# Substitutions in an antibody Fv against the phosphocarrier protein HPr

The target is HPr from Bacillota: MKQFSVAVNKIEDGILHVRSAGLIMKEASQFASDVKVTKDEKTVNGKDILEWMGLKLAVGDVITVNIEGPDEEAAADSFEVFLNRQFS

The starting antibody Fv: VH: EVQLVQSGAEVKKPGESLKISCKGSGYTFTSKFIGWVRQMPGKGLEWMGIINPGDSDTRYSPSFQGQVTISADKSISTAYLQWSSLKASDTAMYYCARQEILRGGTSTFAYWGQGTLVTVSS VL: QSVLTQPPSVSGAPGQRVTISCTGSSSINLGGVQVHWYQQLPGTAPKLLIYGNNNRPSGVPDRFSGSKSGTSASLAITGLQSEDEADYYCQSTDINLAVKVFGGGTKLTVL

Co-folded model of the target and the binder:
Amino acid sequence: MKQFSVAVNKIEDGILHVRSAGLIMKEASQFASDVKVTKDEKTVNGKDILEWMGLKLAVGDVITVNIEGPDEEAAADSFEVFLNRQFS
Amino acid sequence: EVQLVQSGAEVKKPGESLKISCKGSGYTFTSKFIGWVRQMPGKGLEWMGIINPGDSDTRYSPSFQGQVTISADKSISTAYLQWSSLKASDTAMYYCARQEILRGGTSTFAYWGQGTLVTVSS
Amino acid sequence: QSVLTQPPSVSGAPGQRVTISCTGSSSINLGGVQVHWYQQLPGTAPKLLIYGNNNRPSGVPDRFSGSKSGTSASLAITGLQSEDEADYYCQSTDINLAVKVFGGGTKLTVL
């Protein structure tokens, strides 16, 4: 299992919209590994757009990402870069 | 051991209110999303919406937004589907289902209630 | 009308193979999203049959298989048995609306 954290420093329009959540979900869906995302005590499936929307991400939030599976090392490296790009 | 037990069949008249229930047992109720699915007589499955019982966050299909209310009472491990004023076109079977994260990170409906038949006729 | 198109019915003789298709419309792209399949026997709640395009839950016979290619998904049933007579639904996600969607369903008749 690989784990990393991402600070939400910037979100287009101040909140996570469906289009952005869809792009993030599609990126996560390319991995064979499970992707779990936690904000505070709420853990969601990173491969489900509805669950991303339910996190209600905003500037100032910190998320923890857990990736577990056959490609977890490469997936974690790639997804961390992607998410920091989305939220920087 | 996971069970979703729904309230019994209902026979109602147009204009009446109704609240049907889905009680979860065998798991931590607030840890899993509950979805509602309609099946009109002789028709297919329609996703109505979903609730996170932990914070009551809800999302509706556009076809059902404003038509029903999805809610939960986590103190009794129960989700609800509610109408303020029933129509004859609300006659259908209603299922609740628990959303699961399965291997490979797949979110799907692995556990289903037995269904609640709602009949609305004048 | 569903954004996921399935044939209304298919049929086959016992022991034969059938396939059921699930195709996205112009408003929904199955590329990059997962497809699931449910079996609904007469008078019962739906049952998860295939998840994540091609995975079988425990207890589902290996004569049921799923696949996805491009924007189309398929459920294959081999060695047809009379108890396979049921309605079959595909289900996926419309990422433009952030909602779950079911296909219109396919009635399988075993001759």
């Amino acid at each position: 299992m690989k784990q990393f954290s991402v600070a939400v420093n910037k979100i287009e329009d101040g909140i996570l919209h469906v289009r952005s959540a869809g792009l993030i979900m599609k990126e996560a869906s390319q991995f064979a590994s499970d992707v779990k995302v936690t904000k505070d005590e709420k853990t969601v499936n990173g491969k489900d757009i509805l669950e991303w929307m339910g996190l209600k991400l905003a500037v100032g939030d910190v998320i923890t990402v857990n990736i577990e599976g056959p490609d977890e090392e490469a997936a974690a490296d790639s997804f961390e870069v992607f998410l920091n790009r989305q939220f920087s | 051991e996971v069970q979703l037990v729904q309230s019994g069949a209902e026979v109602k008249k147009p204009g009446e209110s109704l609240k049907i229930s889905c009680k979860g047992s065998g798991y931590t109720f607030t840890s899993k999303f509950i979805g509602w699915v309609r099946q009109m007589p002789g028709k297919g499955l329609e996703w109505m919406g979903i609730i996170n019982p932990g914070d009551s966050d809800t999302r509706y299909s556009p076809s059902f937004q404003g038509q029903v209310t999805i809610s939960a009472d986590k103190s009794i491990s129960t989700a609800y589907l509610q109408w303020s004023s029933l129509k004859a076109s609300d006659t259908a079977m209603y299922y609740c289902a628990r959303q699961e994260i399965l291997r490979g990170g797949t979110s799907t409906f692995a556990y289903w209630g037995q269904g609640t038949l709602v009949t609305v006729s004048s | 009308q569903s954004v996921l198109t399935q044939p209304p019915s298919v049929s086959g003789a016992p022991g034969q193979r059938v396939t059921i298709s699930c195709t996205g419309s112009s408003s929904i792209n199955l590329g990059g999203v997962q497809v699931h399949w449910y079996q609904q026997l007469p008078g019962t709640a739906p049952k998860l049959l295939i998840y994540g395009n091609n995975n079988r839950p425990s207890g589902v016979p290996d004569r049921f298989s799923g696949s996805k290619s491009g924007t189309s998904a398929s459920l294959a049933i081999t060695g047809l048995q009379s108890e396979d007579e049921a309605d079959y639904y595909c289900q996926s996600t419309d990422i433009n609306l952030a909602v779950k969607v079911f296909g219109g369903g396919t009635k399988l008749t075993v001759l």

Numbering runs sequentially along each chain shown, without a standard antibody scheme. All structures and binding changes here come from computation, and none from laboratory measurement.

The site on HPr spans strand residues such as D34, K42 and N45, loop residues K47, D48 and K56, and helical residues including V18, M25, I49, L50 and E51. Heavy-chain CDR-H3 lies against target N45, D48 and E51, while CDR-H2 faces target K42 and K56. Light-chain CDR-L3 covers the hydrophobic patch around target I49.

Each round makes a substitution in the incumbent, the best design so far, and compares the variant with it.

## Round 1: heavy-chain D55->K

Heavy-chain D55, in CDR-H2, forms a salt bridge with target K42. Reversing its charge is likely a wash for predicted binding, so the starting design remains the incumbent.

The lysine pairs with target D40 but sits near the like-charged K39. Heavy-chain T30 and F33 gain contacts around target K42, while CDR-H3 loses hydrogen bonds to target K47 and D48. These changes plausibly cancel.

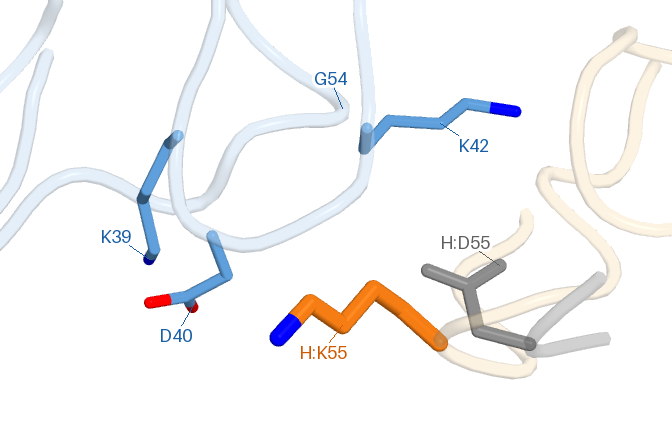
Heavy-chain D55->K near target K39, D40 and K42, with the old side chain gray, the new one orange and target residues blue. Only one of the repeated predictions is pictured each time, with dashes for its possible hydrogen bonds; the text goes by what most predictions agree on, which may be fewer bonds.

## Round 2: light-chain T93->D

Light-chain T93, in CDR-L3, grazes target I49. Modelled binding after T93->D is tentatively unchanged, and threonine stays.

The aspartate lies close to another negative charge, target D48, and heavy-chain R59 loses its packing against target M53. Neither change appears costly.

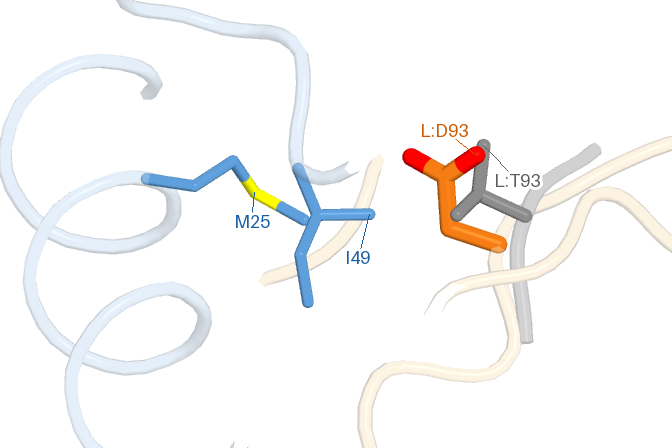
Light-chain T93->D with target M25 and I49.

## Round 3: heavy-chain S107->D

Heavy-chain S107, in CDR-H3, hydrogen-bonds to target N45, D48 and E51. With S107->D, the Fv is predicted to grip HPr far worse.

The variant cannot be placed reliably on the target, so its contacts are unknown. A carboxylate cannot donate hydrogen bonds as the hydroxyl does, and it probably repels the target's nearby acids.

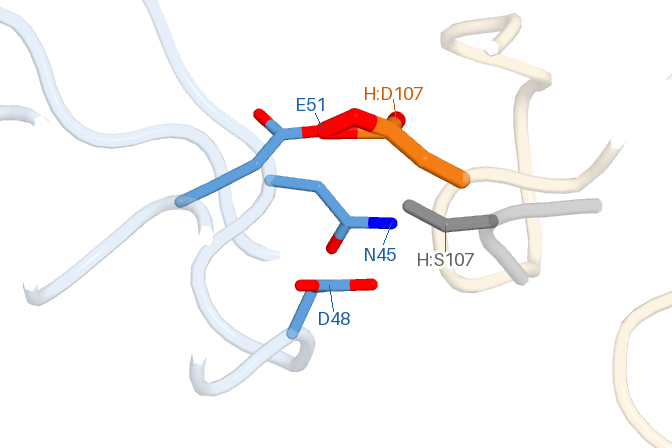
Heavy-chain S107->D with target N45, D48 and E51.

## Round 4: heavy-chain G104->K

The backbone of heavy-chain G104, in CDR-H3, hydrogen-bonds to target D34 and K47. Introducing lysine has no appreciable effect on computed binding, and the incumbent stands.

The bond to target K47 survives, while that to D34 goes, as does the bond from heavy-chain S107 to target D48. Because this position interacts through its backbone, the added side chain may matter little.

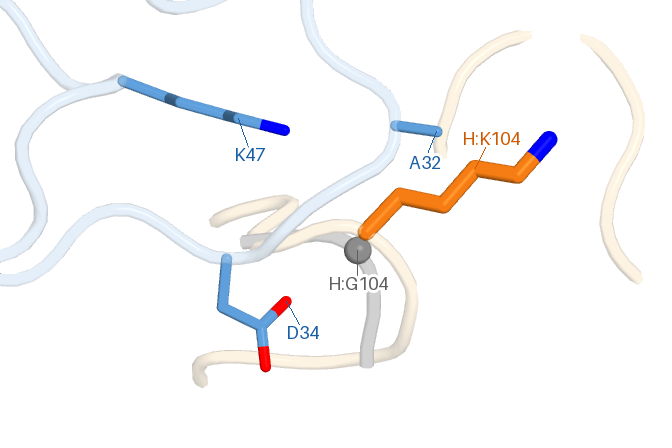
Heavy-chain G104->K beside target A32, D34 and K47.

## Round 5: light-chain A98->V

Light-chain A98, in CDR-L3, rests against target V18 and I49. After A98->V, the Fv is expected to hold HPr more loosely than the incumbent does.

No dependable bound structure emerges. Valine suits a hydrophobic patch chemically, so the likelier problem is that its branched side chain lacks room.

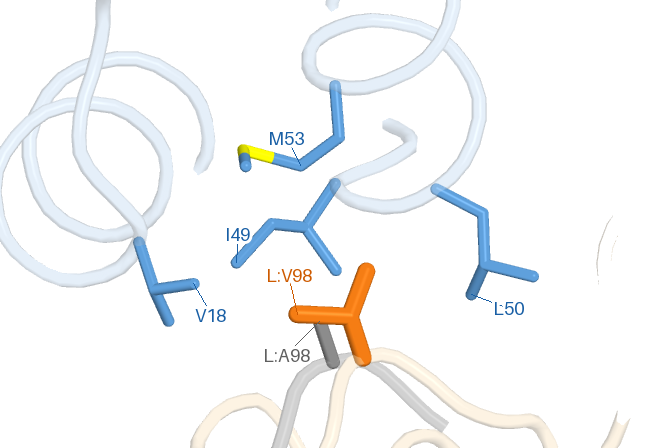
Light-chain A98->V among target V18, I49, L50 and M53.

## Round 6: heavy-chain D55->G

This substitution removes the heavy-chain side chain that pairs with target K42. The prediction, in short, is likely worse binding, so aspartate stays.

The binding geometry is uncertain. Lysine here finds another charged partner, whereas glycine can form no salt bridge and may also loosen CDR-H2.

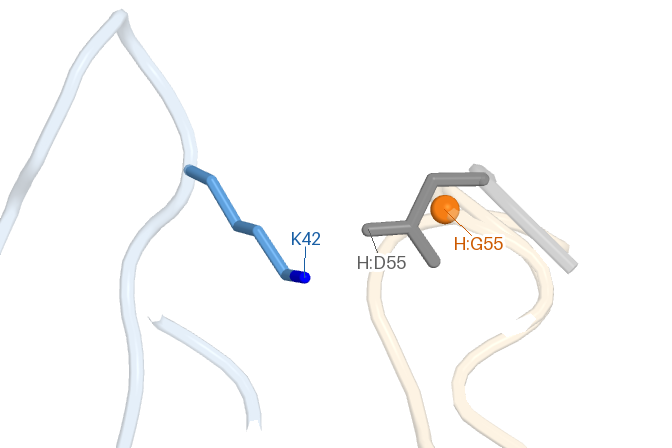
Heavy-chain D55->G opposite target K42.

## Round 7: light-chain V33->I

Light-chain V33, in CDR-L1, makes only glancing contact with target M25. V33->I is predicted to be a wash and is not kept.

Isoleucine finds no lasting contact, and heavy-chain R59 slips off target M53. The position seems too peripheral for an extra carbon to matter.

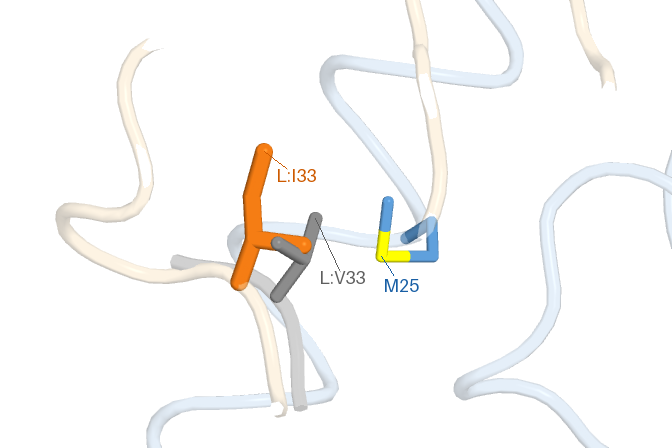
Light-chain V33->I near target M25.

## Round 8: heavy-chain S107->L

Leucine replaces the heavy-chain serine that bonds to target N45, D48 and E51. Computed binding after S107->L is sharply reduced, and serine stays.

There is no trustworthy complex to inspect. Since hydrophobic and acidic replacements both fare badly, this polar spot probably needs a small hydrogen-bond donor.

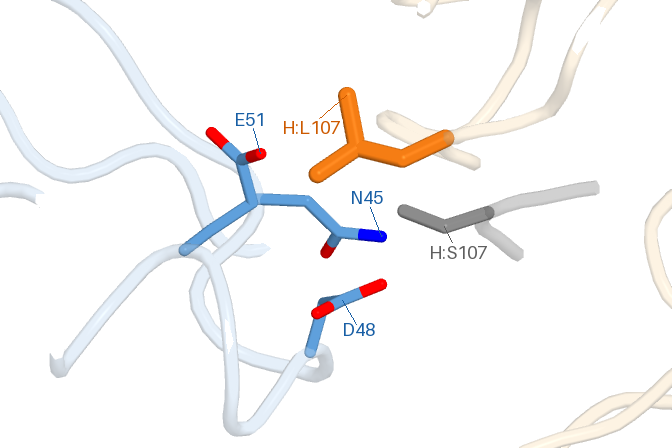
Heavy-chain S107->L with target N45, D48 and E51.

## Round 9: heavy-chain Q99->G

Heavy-chain Q99, at the base of CDR-H3, hydrogen-bonds to target E51. With Q99->G, the modelled Fv grips HPr far worse, so the incumbent is retained.

The variant's placement is unresolved. Glycine removes the amide that meets target E51, and it may also leave a cavity and a floppier loop.

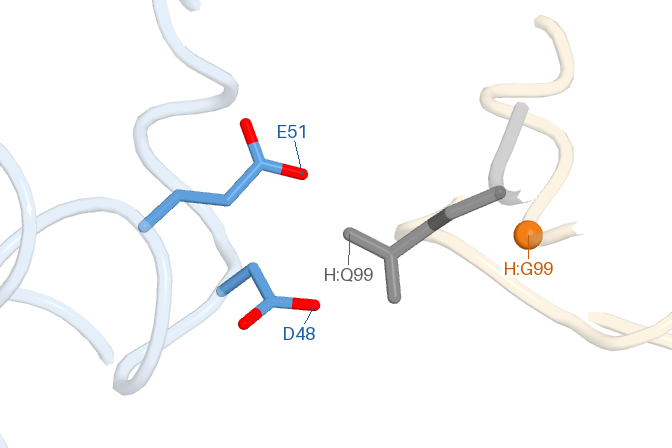
Heavy-chain Q99->G near target D48 and E51.

## Round 10: heavy-chain I101->M

Heavy-chain I101, in CDR-H3, leans on target N45. Introducing methionine greatly improves predicted binding, and this variant becomes the incumbent.

Methionine keeps that contact and extends across target D34, V35 and K36. Heavy-chain T106 now touches target K47, although hydrogen bonds from heavy-chain G105 to target D34 and heavy-chain S107 to target D48 disappear. The longer, flexible side chain probably covers strand surface that isoleucine cannot reach.

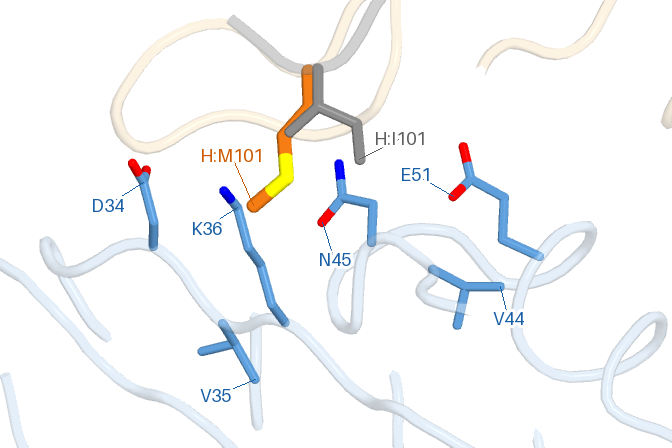
Heavy-chain I101->M with target D34, V35, K36 and N45.

## Round 11: heavy-chain R103->Q

Heavy-chain R103, in CDR-H3, just brushes target D34. After R103->Q, the Fv is predicted to hold HPr about as tightly as the incumbent does, and arginine stays.

Glutamine's contact is equally faint, suggesting that the positive charge contributes little despite the nearby acid.

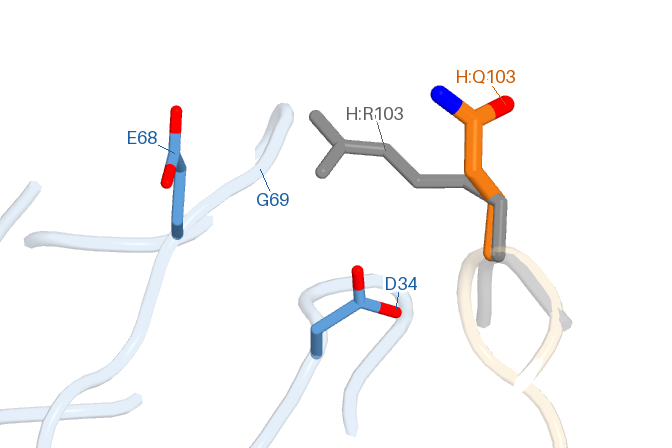
Heavy-chain R103->Q near target D34, E68 and G69.

## Round 12: heavy-chain I50->L

Heavy-chain I50, in CDR-H2, scarcely reaches target L50. The computed verdict on I50->L is likely no change, so it is not carried forward.

The new leucine sits more fully against target L50, but exchanging hydrophobic side chains of equal size apparently adds little.

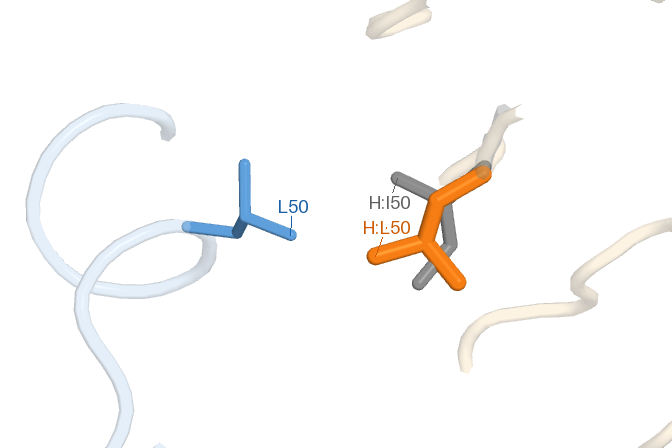
Heavy-chain I50->L beside target L50.

## Round 13: heavy-chain T28->S

Heavy-chain T28, in CDR-H1, has no persistent contact with HPr. T28->S is likely neutral for modelled binding, and the incumbent stands.

Serine also stays clear of the target, which presumably explains why the lost methyl group goes unnoticed.

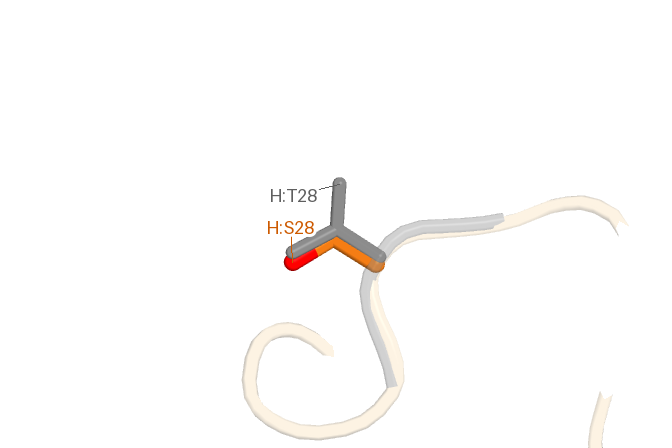
Heavy-chain T28->S, with no target residue close enough to show.

## Round 14: heavy-chain M101->W

Heavy-chain M101 lies across target D34, V35, K36 and N45. Predicted binding after M101->W is tentatively unchanged, so methionine remains.

Tryptophan gives up target D34 and picks up V44 while keeping the other contacts. This surface seems to accept different nonpolar shapes, provided they reach across the strands.

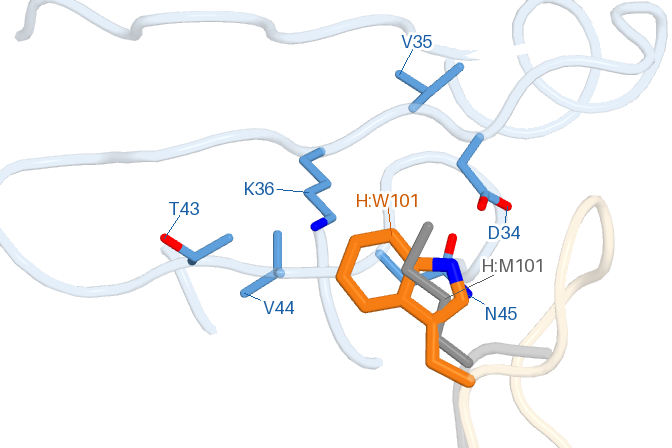
Heavy-chain M101->W with target D34, V35, K36, V44 and N45.

## Round 15: heavy-chain N52->Y

Heavy-chain N52, in CDR-H2, lightly touches target K42. With N52->Y, the Fv is expected to grip HPr better, and tyrosine joins heavy-chain M101 in the new incumbent.

Tyrosine packs against target K42, as heavy-chain D55 now does too. Heavy-chain F33 gains contact with target V44, and the backbone of heavy-chain S107 bonds to target D48. The ring plausibly offers a broad face for the lysine's hydrocarbon stem, helping neighboring residues settle.

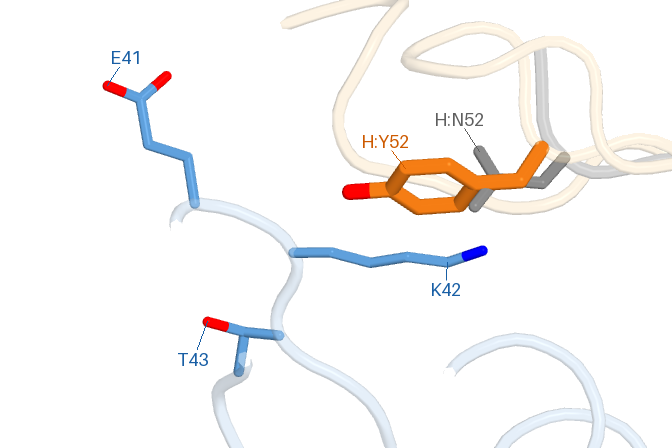
Heavy-chain N52->Y beside target E41, K42 and T43.

## Round 16: light-chain K100->L

Light-chain K100, in CDR-L3, forms a salt bridge with target D48 and lies against target L50. Introducing leucine impairs computed binding, so lysine stays.

Leucine preserves the packing but loses the salt bridge. Heavy-chain I50 also parts from target L50, and heavy-chain Q99 loses its bond to target E51. The positive charge probably helps organize the interface around these acids.

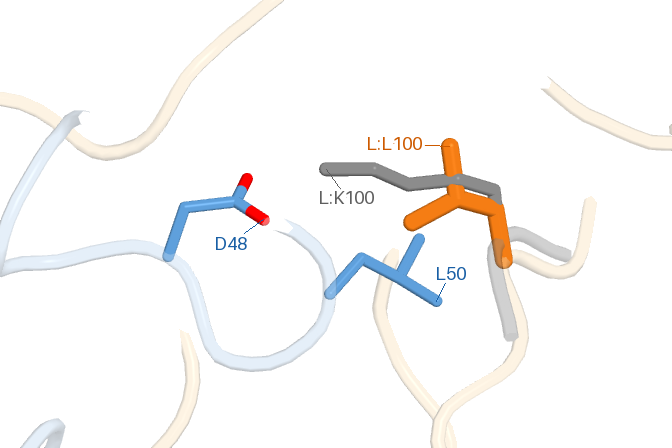
Light-chain K100->L with target D48 and L50.

## Round 17: heavy-chain M101->N

Asparagine replaces the heavy-chain methionine spanning target D34, V35, K36 and N45. After M101->N, the Fv is predicted to hold HPr more loosely than the incumbent does.

Asparagine touches and hydrogen-bonds to target N45 but leaves the rest uncovered. Like isoleucine, it appears to lack the reach of methionine or tryptophan, and the added bond does not compensate.

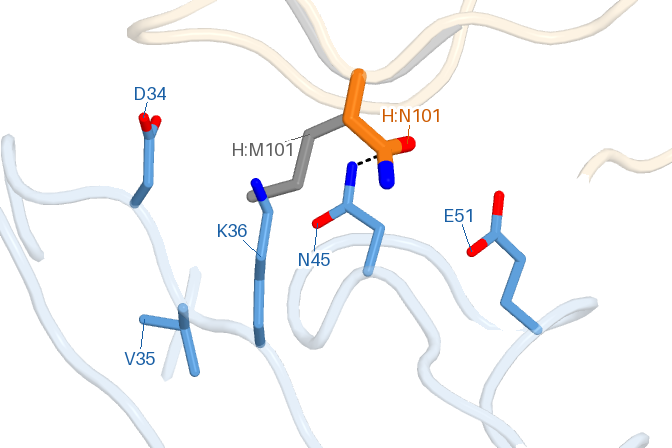
Heavy-chain M101->N with target D34, V35, K36 and N45.

## Round 18: heavy-chain G105->A

Heavy-chain G105, in CDR-H3, bonds through its backbone to target N45. In brief, the prediction for G105->A is likely better binding, and the variant becomes the incumbent.

Alanine keeps the same bond. Light-chain I95 gains packing against target K26, while heavy-chain I50 loses it against target L50. These contacts do not clearly explain the gain, though alanine may stiffen the loop.

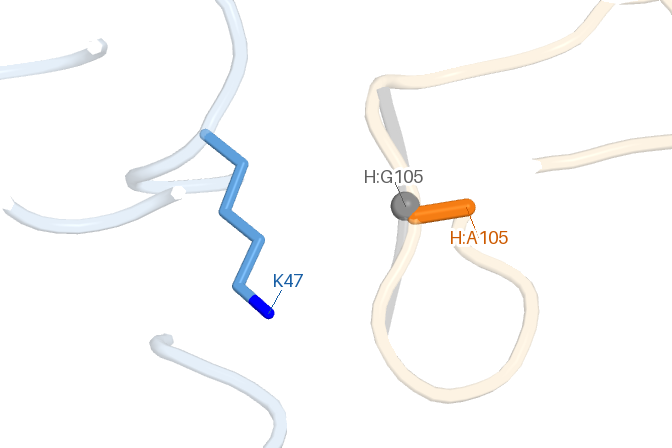
Heavy-chain G105->A near target K47.

## The final design

The best design overall: VH: EVQLVQSGAEVKKPGESLKISCKGSGYTFTSKFIGWVRQMPGKGLEWMGIIYPGDSDTRYSPSFQGQVTISADKSISTAYLQWSSLKASDTAMYYCARQEMLRGATSTFAYWGQGTLVTVSS VL: QSVLTQPPSVSGAPGQRVTISCTGSSSINLGGVQVHWYQQLPGTAPKLLIYGNNNRPSGVPDRFSGSKSGTSASLAITGLQSEDEADYYCQSTDINLAVKVFGGGTKLTVL

It carries heavy-chain N52->Y/I101->M/G105->A. Its predicted binding is far better than that of the starting Fv, and its interface is modelled with confidence.

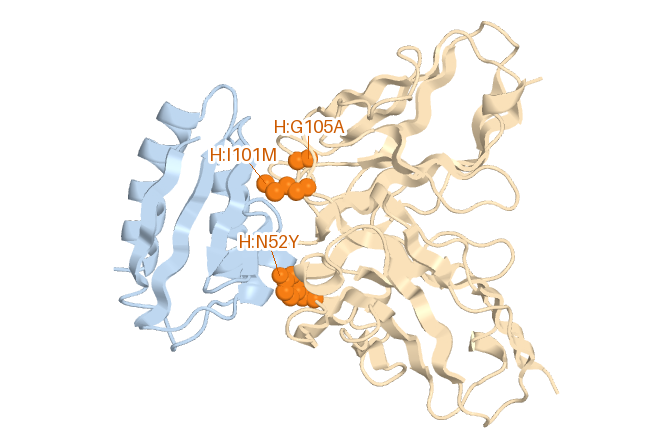
The whole final complex, with HPr pale blue, the Fv pale orange and the side chains that differ from the start as orange spheres.

## What HPr wants from a binder

At the polar center formed by target N45, D48 and E51, the predictions favor hydrogen-bond donors and a complementary charge: a small serine at heavy-chain 107, glutamine at heavy-chain 99 and lysine at light-chain 100.

Over the target's strands, they favor side chains with reach. Methionine or tryptophan at heavy-chain 101 covers the surface around target V35 and K36, while tyrosine at heavy-chain 52 lies against target K42. Heavy-chain 55 accepts aspartate or lysine, each with its own salt-bridge partner. Alanine is preferred to glycine at heavy-chain 105, and to valine at light-chain 98, where space beside target V18 and I49 seems limited.

The predictions argue against acid or bulk at heavy-chain 107, glycine at heavy-chain 55 or 99, a short polar residue at heavy-chain 101, and trading the charge at light-chain 100 for a hydrophobic group. They show little return from modest substitutions at positions that hardly meet HPr.